# Side-chain swaps in a nanobody directed at ribosomal protein uS11

The target was bacterial uS11, a protein of the small ribosomal subunit. The site lay mainly across its β-strands and the adjoining loops. All structures and outcomes described here were computed, and none came from measurement.

Target sequence: MARKKNTKRKVKKNVPLGIAHIHTTFNNTIVTITDLNGNAVTWSSAGALGFKGSRKSTPFAAQLAAEAVAKAAMEHGMVKVETFITGPGPGREAAIRSLQAAGLEITAIKDVTAVPHNGCRPPKPPRG

Starting nanobody sequence: EVQLVESGGGLVQAGGSLRLSCVASGILSRMNLMAWYRQPPGNERDWVATIIADEIDYADSVKGRFTVSRDNAKNTLYLQMNSLEPEDTATYYCWDENRHIWGQGTLVTVSS

Predicted complex (target, then binder):
Amino acid sequence: MARKKNTKRKVKKNVPLGIAHIHTTFNNTIVTITDLNGNAVTWSSAGALGFKGSRKSTPFAAQLAAEAVAKAAMEHGMVKVETFITGPGPGREAAIRSLQAAGLEITAIKDVTAVPHNGCRPPKPPRG
Amino acid sequence: EVQLVESGGGLVQAGGSLRLSCVASGILSRMNLMAWYRQPPGNERDWVATIIADEIDYADSVKGRFTVSRDNAKNTLYLQMNSLEPEDTATYYCWDENRHIWGQGTLVTVSS
Repeated sequence: MARKKNTKRKVKKNVPLGIAHIHTTFNNTIVTITDLNGNAVTWSSAGALGFKGSRKSTPFAAQLAAEAVAKAAMEHGMVKVETFITGPGPGREAAIRSLQAAGLEITAIKDVTAVPHNGCRPPKPPRG
Repeated sequence: EVQLVESGGGLVQAGGSLRLSCVASGILSRMNLMAWYRQPPGNERDWVATIIADEIDYADSVKGRFTVSRDNAKNTLYLQMNSLEPEDTATYYCWDENRHIWGQGTLVTVSS
């Protein structure tokens, strides 16, 4: 009697469509992927990846966080994401490119800063 | 559909403390990115603090005085406010980043 190989995953996750949330501050970069109802499926941050201090808000940290999240989301069957961005800076573009490079199709990009039509102003720090 | 309801606001003397609560109708452990904001009378809504899974960030004006925590069993996010000052007077709002929803707010008045 041949022993059956373990399958790739025990948990069936069928989340082909989702929302990628890219949140940047002076102190961190956080990438979260949710289903269409806003329930978090997977997330990562520069802090969770071991970056410290100002390095947590660099484009490189954003790239690595987005790459980790995209790979995890694709393991859950995700194919397409709409992307919501909060906060300014070069990390947001790096995160978007990393989502695409990992294989997710980005269907839309929206800036969803929490305060209405205010944006970030000097000397006020970015919201986040 | 998720709703957020803040409570715990009130009148307090300068130097005092208050604990605000934000009760979520959903499963809080699936709300990995939440925040507290405040709106002083006649002013725009200002960021206070963000809780991000395993990290909490604070605005410089409240750092060391305010503490965010959560109790997933009660689906409640907390804001402990110590050493309150008159400039902390505001309506305080809970925010769910992933859903872009606000609570209704709870008023905090700090008298000198």

Numbering is sequential along each chain, and residues belong to the binder unless assigned to the target. In the starting model, CDR1 lay against target H23, T32, N39, A40 and W43, while CDR2 met target N28, I30 and W43. CDR3 reached target H21, T34, F84, T86, V112 and the N37–N39 loop. Each round modified the incumbent, the best design so far, and was judged against it.

## 1. H100→N

The predicted affinity of the H100→N variant was lower than that of the starting design. In CDR3, H100 had rested against target F84 and V112, and the variant could not be placed reliably. Asparagine probably lacked the ring surface to cover this nonpolar patch.

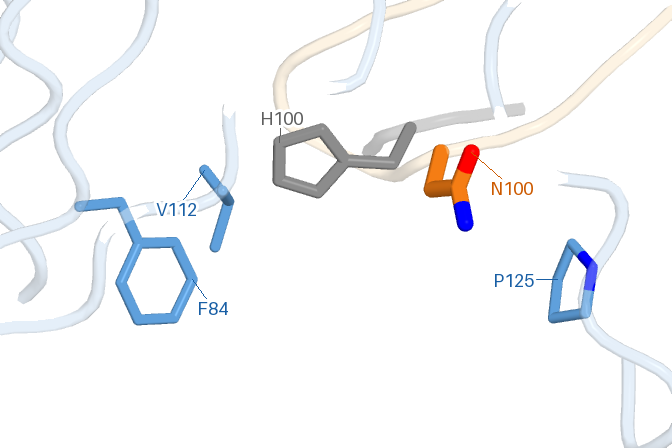
H100→N near target F84 and V112, with the old side chain in gray, the new one in orange and target residues in blue. Dashes in these pictures mark polar contacts in a single prediction; only those that persist from model to model count as bonds in the text.

## 2. E55→D and N98→H

The E55→D and N98→H swaps were predicted to compromise affinity. In CDR2, E55 had hydrogen-bonded to target N28, whereas the shorter aspartate lay against target W43 in a different pose. In CDR3, residue 98 left target H21 and T34 for target N37 and G38. The two effects could not be separated, and neither swap was kept.

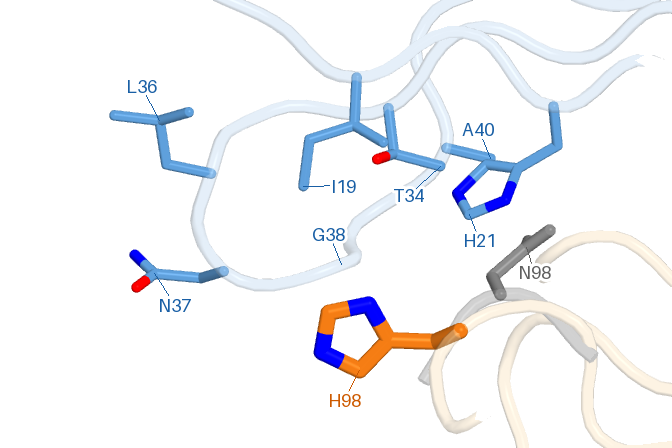
N98→H near target H21, T34, N37 and G38.

## 3. E97→D and R99→L

With E97→D and R99→L in CDR3, the binder was predicted to grip the target more tightly, and it became the incumbent. D97 retained the hydrogen bond to target T86 and added one from its backbone to target H21. L99 only grazed the target loop, giving up the arginine's hydrogen bonds to target N37 and N39.

As the pose shifted, M31 met target A40, framework W47 met target T25, and T50 hydrogen-bonded to target H23. N32 lost its bond to target T32 and its packing against target W43, and N98 left target H21. The gain may have reflected this broader reseating.

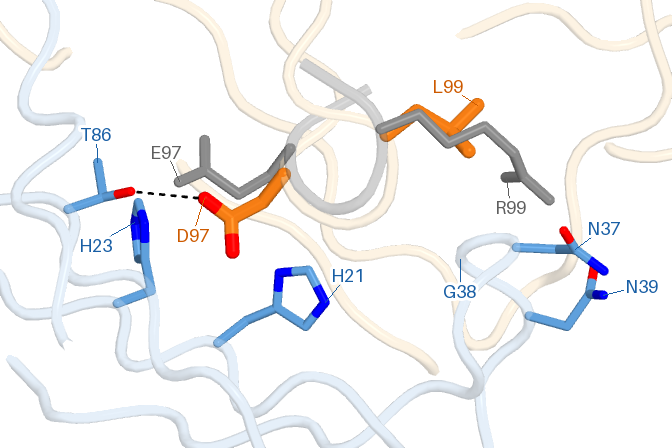
E97→D and R99→L near target H21, N37, N39 and T86.

## 4. D97→S and N98→G

The modelled affinity of the D97→S, N98→G variant was far below the incumbent's. S97 touched target H21 but formed neither of the aspartate's hydrogen bonds, and G98 lost most of the contact with target T34. Glycine may also have made CDR3 more flexible and costlier to order.

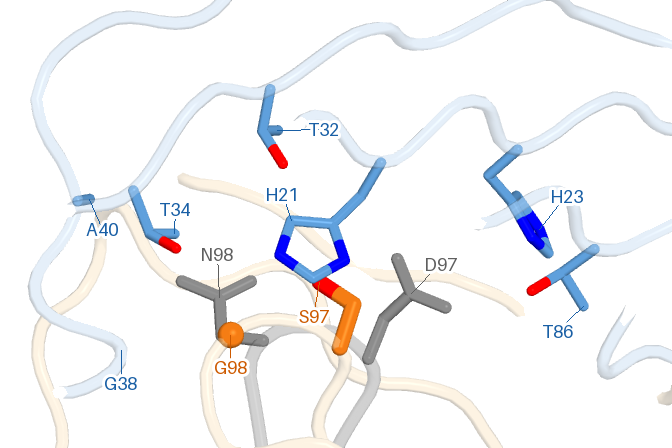
D97→S and N98→G near target H21, T34 and T86.

## 5. D97→E

The D97→E reversion reduced predicted affinity. Glutamate lay against target H21 without the hydrogen bonds to target H21 and T86. In the shifted pose, L33 moved from target H23 and I30 to target T32, Y37 bonded to target H23, and M31 left target A40. The shorter acid apparently fitted this background better, and D97 stayed.

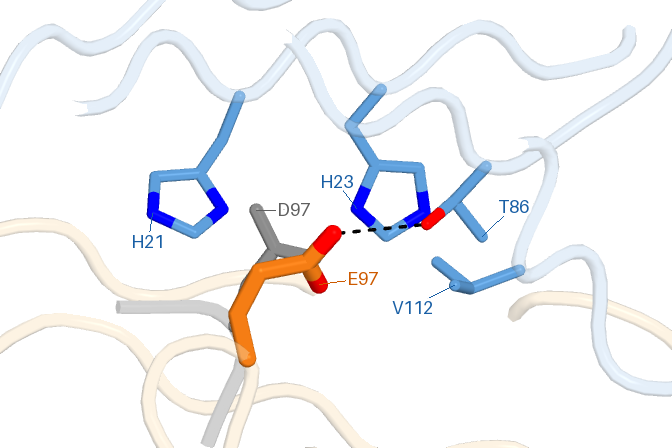
D97→E near target H21, H23 and T86.

## 6. H100→F

The H100→F form was expected to hold the target less tightly. Phenylalanine preserved packing against target H21 and F84 but could not reproduce the histidine's hydrogen bond to target H21. The pose shifted, bringing M31 to target V41 while breaking the bonds from T50 to target H23 and from D97 to target T86. These polar losses plausibly outweighed the new contact.

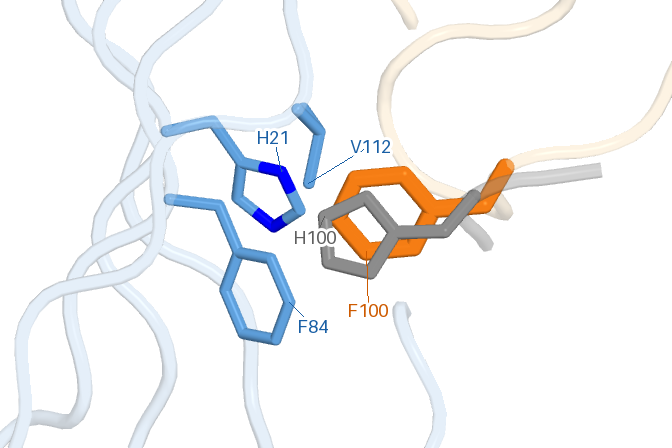
H100→F near target H21, F84 and V112.

## 7. E55→D

Compared with the incumbent, the E55→D variant had far lower computed affinity. E55 had hydrogen-bonded to target N28 and S45 and to the backbone of target G47, and no dependable pose emerged with aspartate. Because the charge was unchanged, the likely cause was the reach lost with one methylene group.

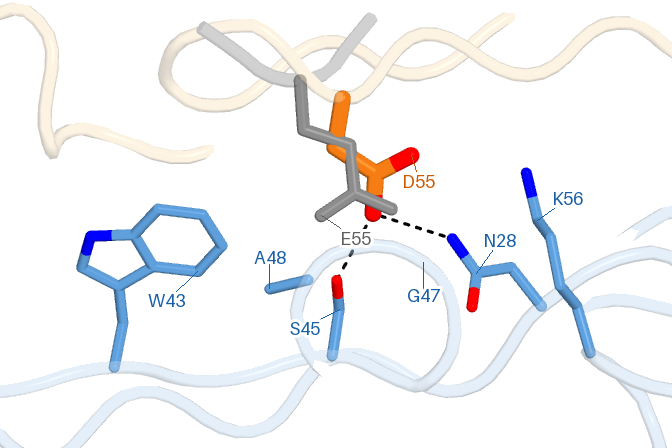
E55→D near target N28, S45 and G47.

## 8. A53→P and E55→A

The CDR2 swaps A53→P and E55→A severely compromised predicted affinity. A53 had sat against target W43, and the variant's placement was uncertain. Alanine at 55 removed the hydrogen-bonding carboxylate, while proline may have distorted the loop. Either could have sufficed.

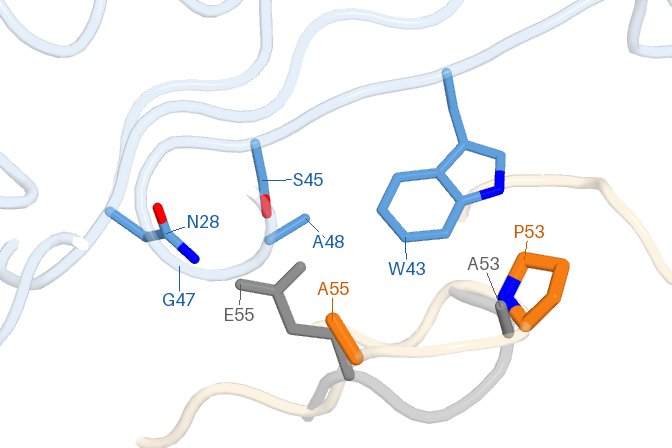
A53→P and E55→A near target N28, W43, S45 and G47.

## 9. L33→N

The L33→N form gripped the target far less tightly in the prediction. L33, in CDR1, had packed against target H23 and I30, and the variant found no convincing pose. Asparagine is similar in size but polar, so burying it there probably cost hydration without replacing the hydrophobic contact.

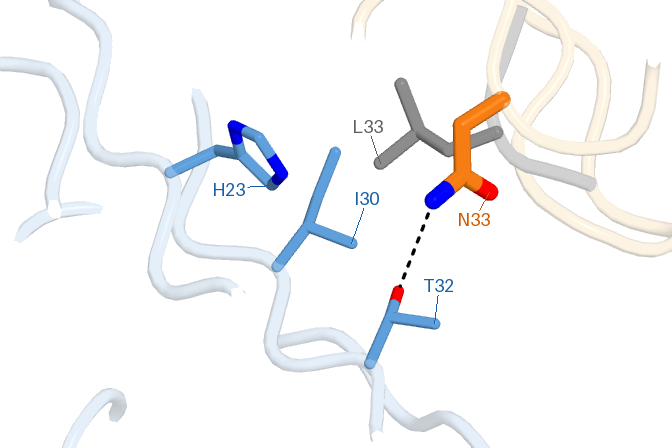
L33→N near target H23, I30 and T32.

## 10. M31→S

The predicted affinity of the M31→S variant was higher than the incumbent's, and the swap was carried forward. The CDR1 methionine had leaned on target A40 and W43, which serine scarcely reached, and framework W95 gained contact with target V112. The contacts did not clearly explain the improvement, although they suggested that bulk at 31 was dispensable.

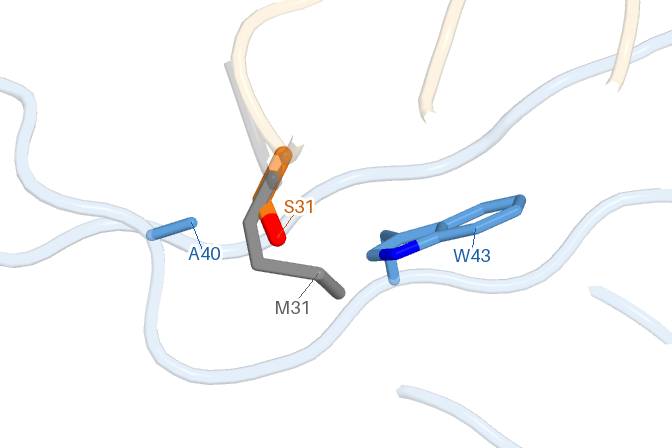
M31→S near target A40 and W43.

## 11. A53→L

The A53→L swap was computed to weaken binding greatly. The alanine methyl group had fitted against target W43, and the leucine variant could not be positioned with confidence. There was probably little room for a larger side chain beside the indole ring.

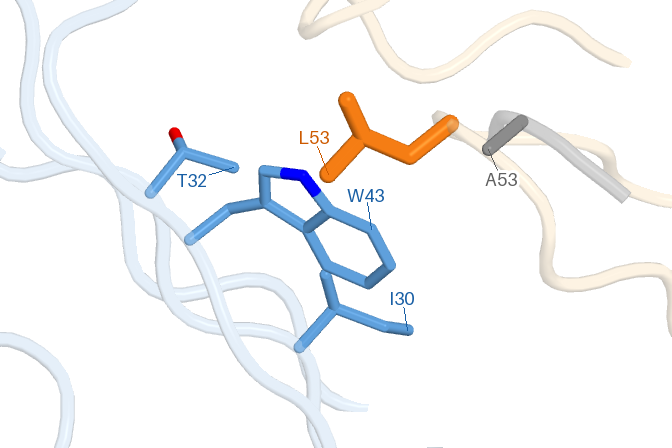
A53→L near target I30, T32 and W43.

## 12. T50→L and A59→L

With T50→L and A59→L in CDR2, the binder's predicted grip was much looser. T50 had both packed against and hydrogen-bonded to target H23, whereas A59 had only brushed target N27. The variant gave no reliable pose. Loss of the threonine hydroxyl was a plausible cause, though added bulk at either position could have contributed.

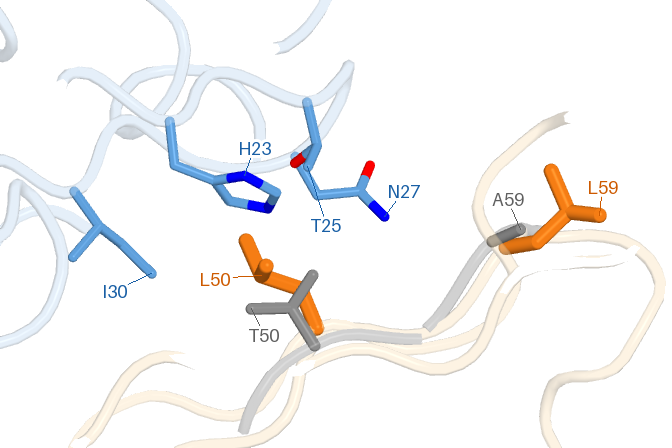
T50→L and A59→L, with the variant laid onto the earlier design's pose, near target H23, T25, N27 and I30.

## 13. L33→F and L99→V

Modelled affinity was far lower for the L33→F, L99→V variant than for the incumbent, and its binding mode was unresolved. L99 had made only marginal contact with target N37 and G38. Crowding of target H23 and I30 by the larger F33 therefore seemed the likelier explanation, although neither swap was tested alone.

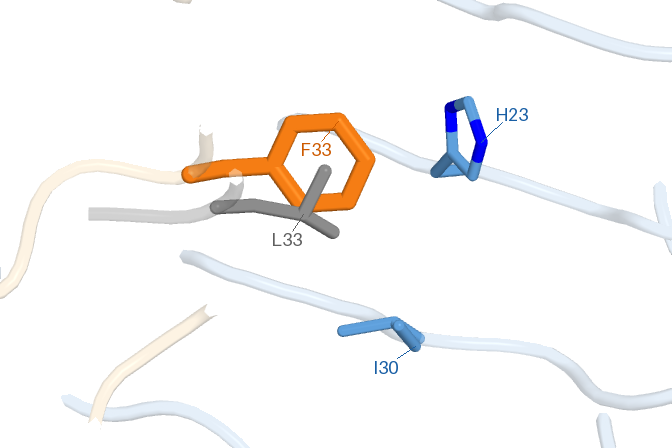
L33→F near target H23 and I30.

## 14. I52→F and D57→A

The CDR2 swaps I52→F and D57→A sharply reduced predicted affinity and left no trustworthy pose. I52 had nestled against target I30 and W43, while D57 had formed a hydrogen bond with target N28 and a salt bridge with target K56. Alanine could supply neither interaction, and phenylalanine may have overfilled the space at 52.

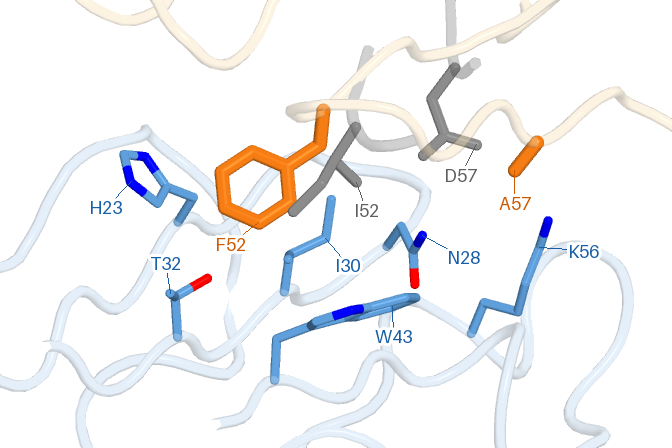
I52→F and D57→A near target N28, I30, W43 and K56.

## 15. T50→I

The T50→I form was predicted to bind far less tightly, and its position on the target was uncertain. Isoleucine retains threonine's β-branching but replaces the hydroxyl with an ethyl group. In line with round 12, this suggested that target H23 needed a small hydrogen-bonding partner at 50.

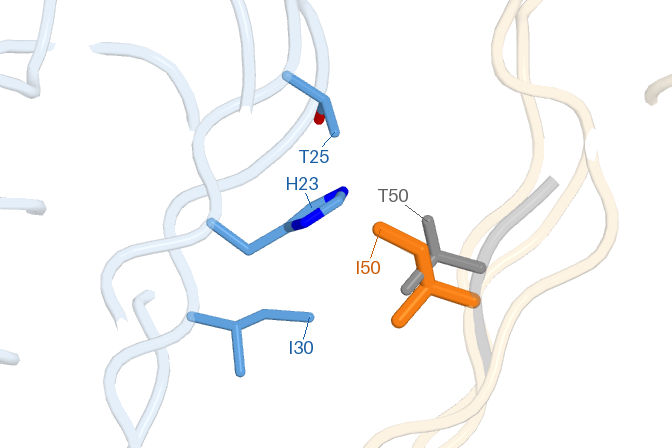
T50→I near target H23, T25 and I30.

## 16. T50→E and I52→N

The computed affinity of the T50→E, I52→N variant fell far short of the incumbent's, with no credible pose. Glutamate was probably too long to reproduce the threonine's bond to target H23, and asparagine offered a polar amide to the nonpolar surfaces of target I30 and W43. The share of each swap remained unknown.

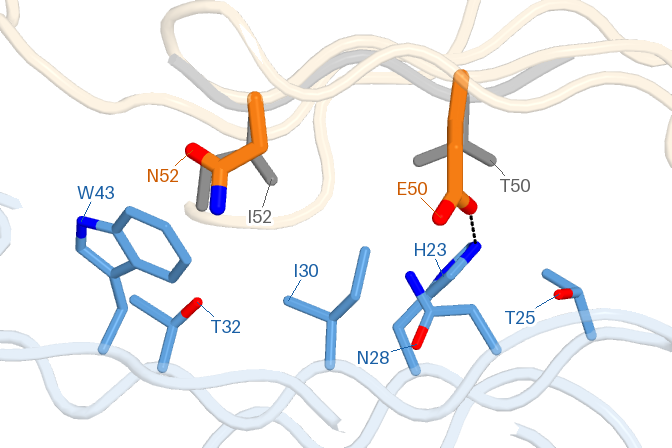
T50→E and I52→N near target H23, I30 and W43.

## 17. D97→E and H100→F

Together, D97→E and H100→F boosted predicted affinity, and both were kept. E97 gave up the hydrogen bonds to target H21 and T86, instead packing against target H21 and H23 and bonding to the latter. F100 lost the bond to target H21 but packed against target I19 as well as target H21 and F84. The pose shifted, settling L99 on target G38 and drawing W95 away from target V112.

Each swap had been unfavorable alone, in rounds 5 and 6, so the pair may have supported a CDR3 placement that neither reached singly. Those rounds preceded M31→S, however, and the serine could also have mattered.

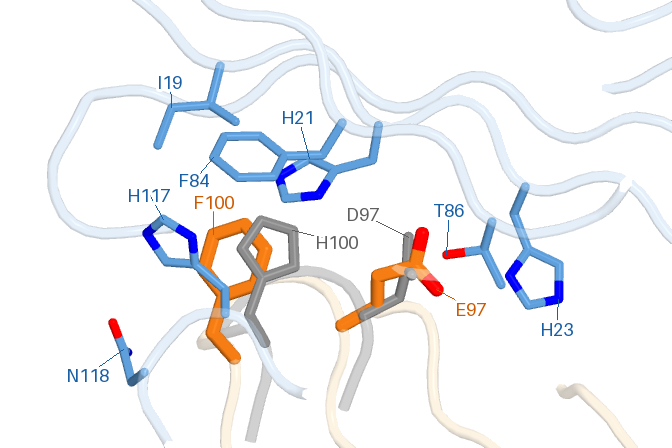
D97→E and H100→F near target I19, H21, H23 and F84.

## The final design

The design from round 17 was the best overall, with a confidently modelled interface and far better predicted binding than the start. It carried M31→S, R99→L and H100→F, position 97 having returned to glutamate.

Final nanobody sequence: EVQLVESGGGLVQAGGSLRLSCVASGILSRSNLMAWYRQPPGNERDWVATIIADEIDYADSVKGRFTVSRDNAKNTLYLQMNSLEPEDTATYYCWDENLFIWGQGTLVTVSS

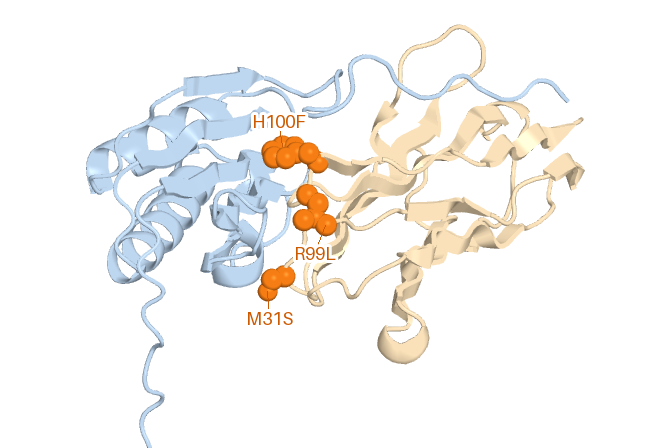
The whole final complex, with the target in pale blue, the binder in pale orange and side chains that differ from the start as orange spheres.

## What the target favored in a binder

The predictions favored a closely fitted nonpolar core on target H23, I30 and W43, made of medium aliphatic side chains at 33 and 52 and a small alanine at 53. Beside it, they favored polar groups of the right reach: a threonine hydroxyl at 50 for target H23, and glutamate at 55 for target N28 and S45. Aspartate at 57 engaged target N28 and K56, although its contribution was never isolated. Framework W47 and W102 extended the interface to target T25 and P116, respectively.

In CDR3, positions 97 and 100 were best treated as a pair, an acid and a ring around target H21. D97 with H100, and later E97 with F100, fared better than the mixed combinations. Serine was preferred to methionine at 31, and the hydrogen bonds of R99 appeared expendable.

The predictions argued against shortening E55, making L33 polar, enlarging A53, replacing the T50 hydroxyl or removing the ring at 100. Aromatic residues at 33 or 52, asparagine at 52, proline at 53 and glycine or histidine at 98 also appeared unfavorable, though only on the evidence of paired swaps.